Nanobody designs against the CID domain of human Regulation of nuclear pre-mRNA domain-containing protein 1A

Target sequence: SAFSEAALEKKLSELSNSQQSVQTLSLWLIHHRKHSRPIVTVWERELRKAKPNRKLTFLYLANDVIQNSKRKGPEFTKDFAPVIVEAFKHVSSETDESCKKHLGRVLSIWEERSVYENDVLEQLKQALYGDK

Starting nanobody, numbered sequentially along the chain: QVQLVESGGGLVQAGGSLRLSCAASGLVSSIHSMAWFRRAPGKEREFVAAIWWDSGKTYYADSVKGRFTISRDHAKNTVSLQMNSLRPEDTAVYYCAATDFLFTYDLSSPKDYDYWGQGTRVTVSA

Predicted starting complex, target first:
Amino acid sequence: SAFSEAALEKKLSELSNSQQSVQTLSLWLIHHRKHSRPIVTVWERELRKAKPNRKLTFLYLANDVIQNSKRKGPEFTKDFAPVIVEAFKHVSSETDESCKKHLGRVLSIWEERSVYENDVLEQLKQALYGDK
Amino acid sequence: QVQLVESGGGLVQAGGSLRLSCAASGLVSSIHSMAWFRRAPGKEREFVAAIWWDSGKTYYADSVKGRFTISRDHAKNTVSLQMNSLRPEDTAVYYCAATDFLFTYDLSSPKDYDYWGQGTRVTVSA
């Protein structure tokens, strides 16, 4: 279907914590990757509005899009970079230790696969683990 | 936490079949996927098959495609591995694994699984 910010907002409201839901939306976003900047903007806005128990799923979506879009182009990796550290911090502060375990696993995968450079990875680790 | 218990291993002649089962208990509602891995004598643990819990979508190692079938039973919280046309090189300890971490399509890495069974031995004789 056609891209619009309203369509994305609706799809994000319907996003659930399941492989099928995350992958379906991820494929749609990757198809519309030339709109990555407004996609990331709407994603960040809707993440902040989402109930705490849905916020981890937003990060799972971002992970899926970032990793699976790489072979198509750099748009999502590039456009998520300026917002992803604060997003990790936000979700980590809003959720429990189980969430932090899962976010730590995502960071380990990103480090292993060189998804981001070391400076971004260190900022992500600080955002997740550095709070007292 | 999640506990996993495998069953169904044993001795079978080449060309035969076995069905392995893995029962999950504890906090099973958090599971996103389950898998089978195996370790042959003197070798590293290798991926056999995986299944997404909600969709039922399956993945197989090339070495077992067409011979093994993974399936799940939501009511019993079990995953099964039907192994047909067994060969001596299928001899291994088979491990059930589960994760509550949502991943990309690649479910073949053992480090991505949080919960492991003790393993069940399968021996395929010539």

All structures and binding outcomes here were predicted by computer, and none was measured.

The first design made the replacement Asp106Thr in the binder's CDR3. Swapping it in left the nanobody a stronger predicted binder, and this design became the incumbent. Asp106 had only grazed target Arg113, and threonine made no lasting contact, so the contacts did not explain the gain.

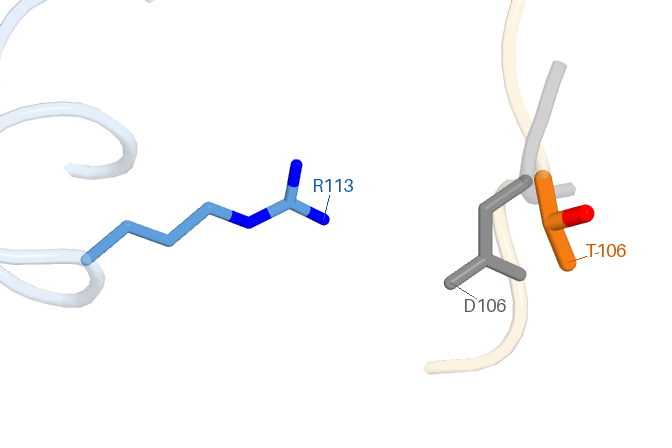
Asp106Thr beside target Arg113, with the old side chain in gray, the new one in orange and target residues in blue. The close-ups each come from a single predicted structure, whose polar contacts are dashed; the description keeps to bonds found in a majority of the models.

The CDR3 variant Thr104Tyr showed a loss of predicted affinity and was dropped. Threonine had lain against target Val22, Gln23 and Asp64 and hydrogen-bonded to Asp64. Tyrosine touched Gln23, Asp64 and Asn68 but lacked that bond, and the binder's salt bridges from Asp100 to target Lys101 and from Lys111 to target Glu112 also went. The ring was probably too bulky for a site suited to a short hydroxyl side chain.

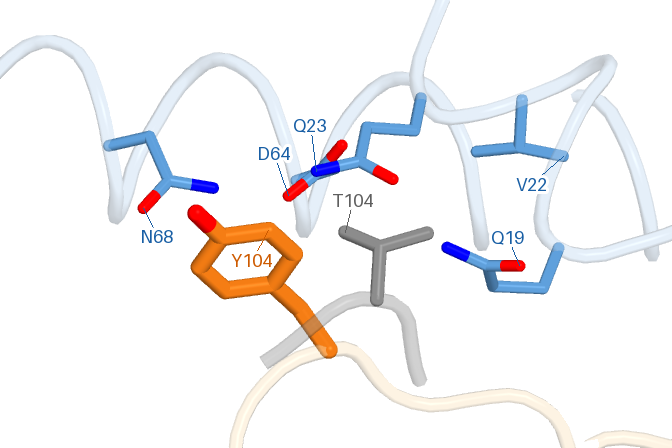
Thr104Tyr with target Gln19, Val22, Gln23, Asp64 and Asn68.

Applied to the incumbent, Asp100Leu in CDR3 strongly disfavored predicted binding. Aspartate had formed a salt bridge with target Lys101 and a hydrogen bond with His102. A leucine side chain can make neither, which may be why this binder could not be placed reliably on the target. Asp100 stayed.

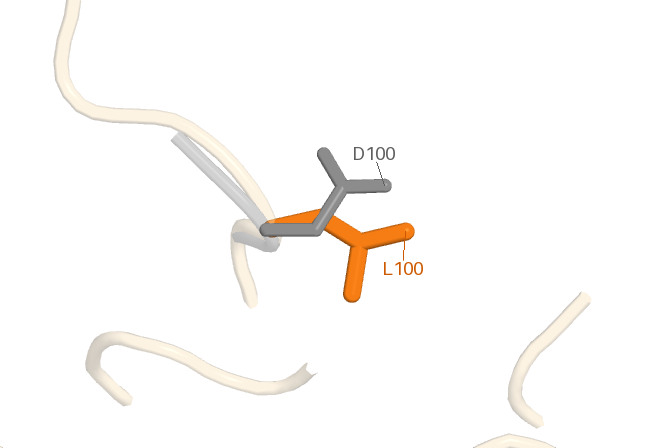
Asp100Leu, with the old binder laid onto the new pose and no target residue near enough to draw.

Swapping in Thr99Ser, also in CDR3, left an about equally good predicted binder, and the incumbent stood. Serine gave up threonine's hydrogen bond to target Arg105, and binder Asp100 lost its salt bridge and hydrogen bond. New packing, including binder Phe103 against target Leu59 and Tyr60, may have compensated.

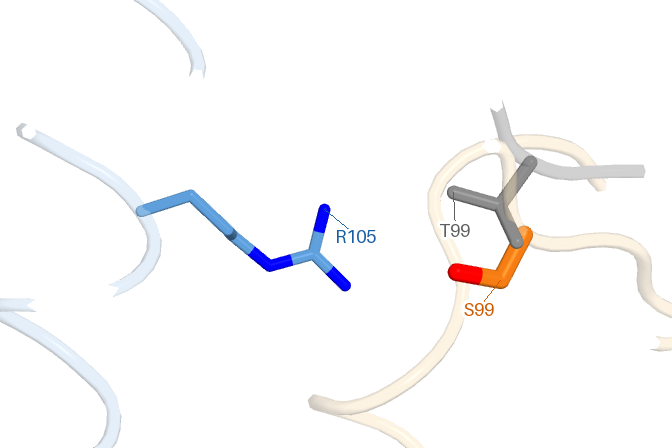
Thr99Ser with target Arg105.

The CDR3 variant Tyr105Phe came out near parity in predicted affinity and was not kept. Both rings rested on target Gln67 and Arg113, suggesting that the hydroxyl added little.

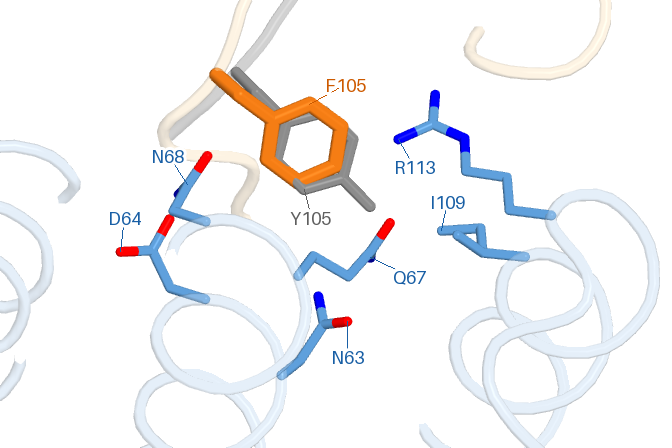
Tyr105Phe among target residues including Gln67, Asn68 and Arg113.

Applied together, His32Gln in CDR1 and Trp52Gln in CDR2 were roughly neutral for predicted binding and were set aside. Gln32 hydrogen-bonded to the backbone of target Asn17, a residue histidine had simply leaned on, while Gln52 touched target Gln19 as tryptophan had. Elsewhere, new hydrogen bonds to target Gln19 and Asn68 may have offset lost salt bridges to Lys101 and Glu112.

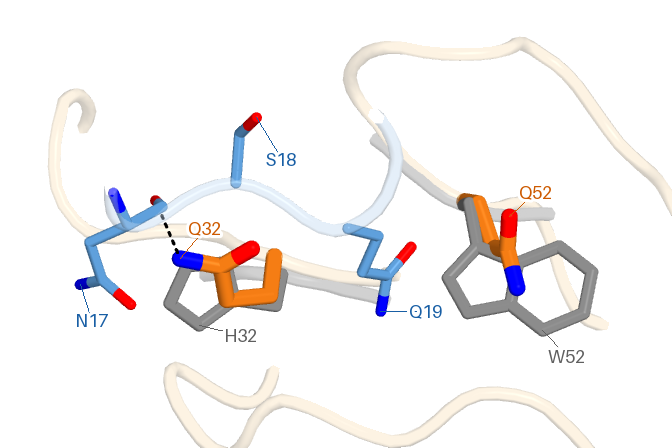
His32Gln and Trp52Gln with target Asn17, Ser18 and Gln19.

Swapping in Trp52Tyr left the nanobody about as good a binder in the prediction, so tryptophan remained. Tyrosine preserved the packing against target Gln19, and one large aromatic ring apparently could stand in for another.

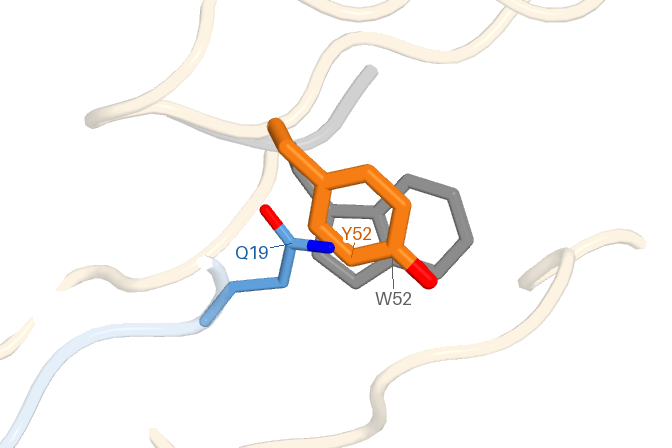
Trp52Tyr with target Gln19.

The CDR3 variant Ser109Arg brought a gain in predicted affinity and became the incumbent. Serine had had no stable partner, whereas arginine formed a salt bridge with target Glu112. Its length and positive charge probably let it engage an acid beyond serine's reach.

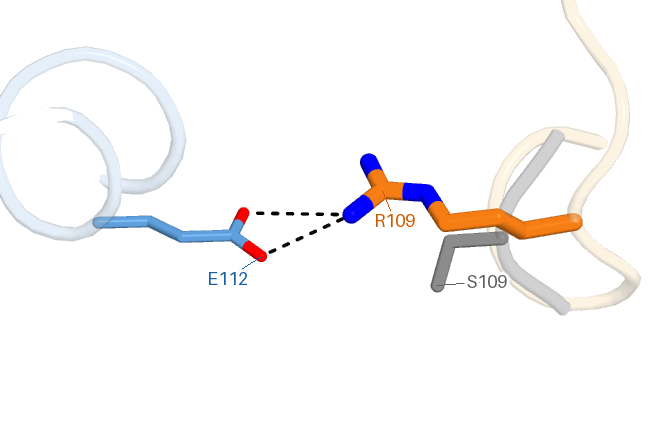
Ser109Arg with target Glu112.

Applied to the new incumbent, Asp54Val in CDR2 with Phe101Arg and Leu102Met in CDR3 heavily disfavored modelled binding. Asp54 had hydrogen-bonded to target Ser18, Phe101 had nestled among target Tyr60, His102, Arg105, Val106 and Ile109, and Leu102 had covered target Asn17 to Gln19, Val22 and Tyr60. The design yielded no trustworthy bound arrangement and was discarded. A positive charge on a partly hydrophobic patch beside target Arg105 was a plausible cause, though the three effects could not be separated.

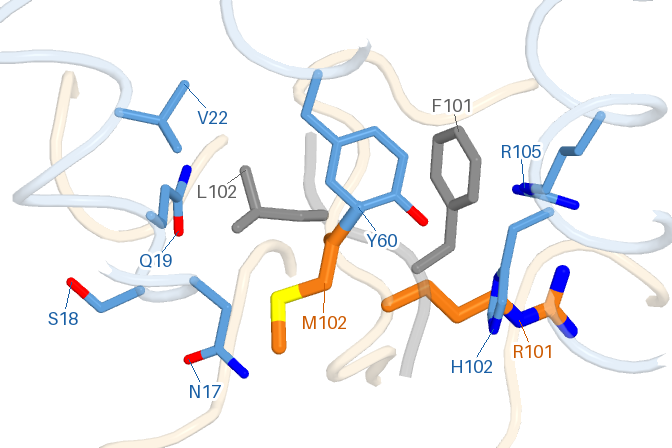
Phe101Arg and Leu102Met with target residues including Gln19, Val22, Tyr60, His102 and Arg105.

Swapping in Asp54Pro and Thr104Arg left a far weaker predicted binder, and neither was kept. The old residues had hydrogen-bonded to target Ser18 and to Gln23 and Asp64, respectively, and the new complex was too uncertain to assign contacts. Proline may have distorted CDR2, or arginine may have crowded position 104, as tyrosine seemed to.

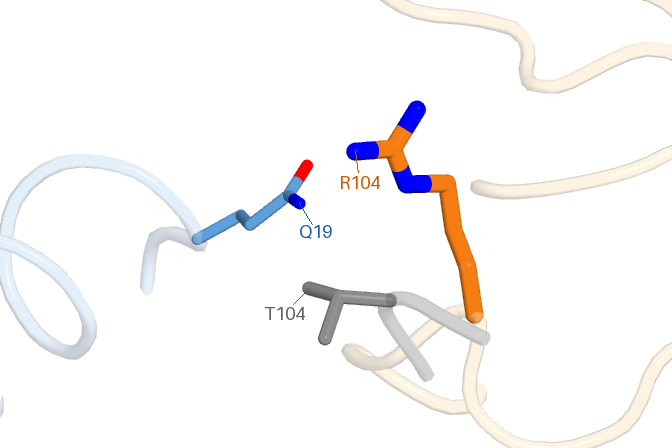
Thr104Arg near target Gln19, with the old binder laid onto the new pose.

The CDR1 variant combining His32Gln and Ser33Thr gained predicted affinity and took over as incumbent. His32 had touched and hydrogen-bonded to target Asn17, and Gln32 bonded to that residue's backbone. Thr33 added a hydrogen bond to target Gln19 where serine had held no steady contact, and the backbone of binder Phe103 bonded to Gln19 too. This fuller polar network probably helped, although neither replacement was tested alone.

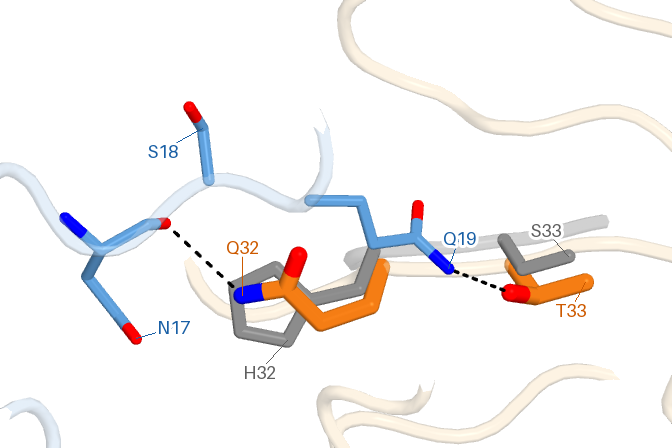
His32Gln and Ser33Thr with target Asn17, Ser18 and Gln19.

Applied to that incumbent, Ser30Asp in CDR1 with Asp100Glu and Lys111Arg in CDR3 favored predicted binding, and all three were carried forward. Position 30 made no persistent contact before or after. Glu100 kept the salt bridge to target Lys101 but let go of His102. Where Lys111 had only brushed target Arg105 and Glu112, Arg111 made a salt bridge to Glu112, a hydrogen bond to Ser108 and a backbone hydrogen bond to Arg105. These may have outweighed the nearby like charge of Arg105, but no single replacement could be credited.

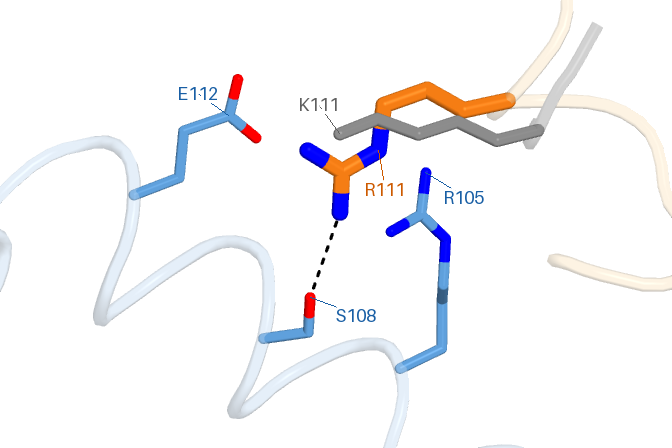
Lys111Arg with target Arg105, Ser108 and Glu112.

Swapping in Trp52Arg in CDR2 left a much weaker predicted binder, which was rejected. Tryptophan by then lay across target Gln19 and Gln23, while arginine touched and hydrogen-bonded to Gln19 alone. The binder shifted, losing the bond from its Thr33 to target Gln19 and the bridge from its Glu100 to target Lys101. The broad ring may have been steadying the pose.

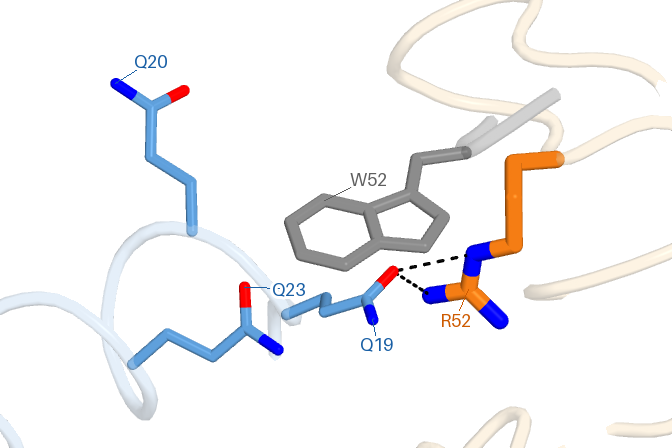
Trp52Arg with target Gln19, Gln20 and Gln23.

The variant carrying Trp52Gln and Trp53Gln in CDR2 and Phe103Leu in CDR3 showed a large loss of predicted affinity and was dropped. Gln52 bonded to target Gln19 but lost Gln23, and Gln53 lacked tryptophan's faint contact with Gln19. Leu103 met only target Ile109, whereas phenylalanine had contacted Tyr60, Arg105 and Val106 and bonded through its backbone to Gln19. Binder Asp54 gained hydrogen bonds, but Glu100 lost its salt bridge. Reduced aromatic packing was a likely cause, though it could not be pinned on one position, and Gln52 had been tolerated in an earlier combination.

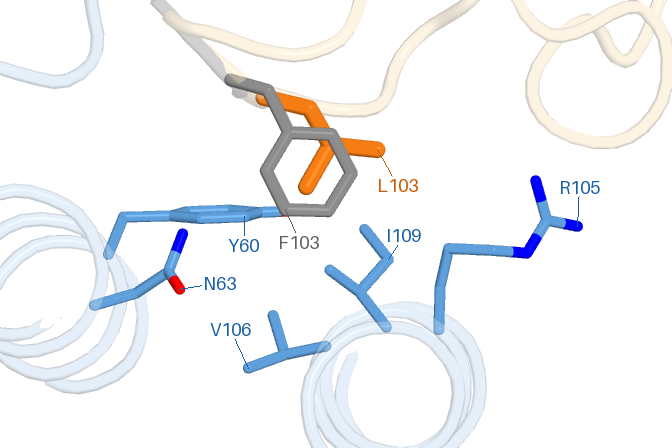
Phe103Leu with target Tyr60, Asn63, Arg105, Val106 and Ile109.

Applied to the incumbent, Trp52His sharply disfavored computed binding and was not retained. Histidine touched and hydrogen-bonded to target Gln19 but missed Gln23. Binder Phe101 traded target Lys101 and His102 for Tyr60, Val106 and Ile109, and binder Phe103 left Tyr60. Position 52 had perhaps grown less tolerant once tryptophan spanned both glutamines, since the earlier neutral replacements were made when it packed against Gln19 alone.

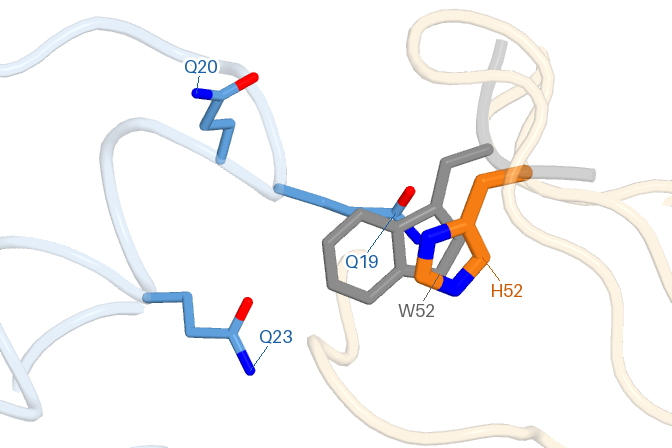
Trp52His with target Gln19, Gln20 and Gln23.

The best design overall carried Ser30Asp, His32Gln, Ser33Thr, Asp100Glu, Asp106Thr, Ser109Arg and Lys111Arg. It was predicted to bind far better than the starting nanobody, through a confidently modelled interface.

Final sequence: QVQLVESGGGLVQAGGSLRLSCAASGLVSDIQTMAWFRRAPGKEREFVAAIWWDSGKTYYADSVKGRFTISRDHAKNTVSLQMNSLRPEDTAVYYCAATEFLFTYTLSRPRDYDYWGQGTRVTVSA

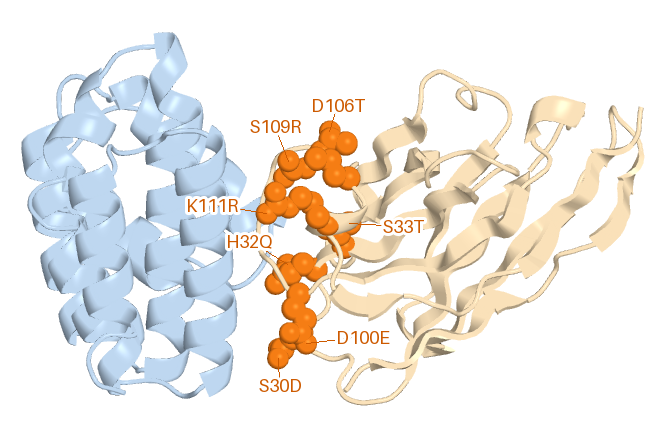
The final complex, with the target pale blue, the binder pale orange and side chains that differ from the start as orange spheres.

The predictions favored an interface carried mainly by CDR3. Its core was hydrophobic, with binder Phe101, Leu102 and Phe103 covering the target around Val22, Tyr60, His102 and Val106, beside a small hydroxyl residue at 104 for target Asp64. Complementary charges flanked it: acids at binder 100 and 114 for target Lys101, and arginines at binder 109 and 111 for target Glu112. Either tyrosine or phenylalanine served at binder 105, and threonine was preferred to aspartate at 106. Outside CDR3, the predictions favored binder Gln32 and Thr33 together as hydrogen-bond partners for target Asn17 and Gln19, and a large aromatic at 52. They argued against leucine at binder 100, bulk at 104, and arginine or histidine at 52, and, with less certainty because those replacements came in groups, against disturbing Asp54 or the hydrophobic run from 101 to 103.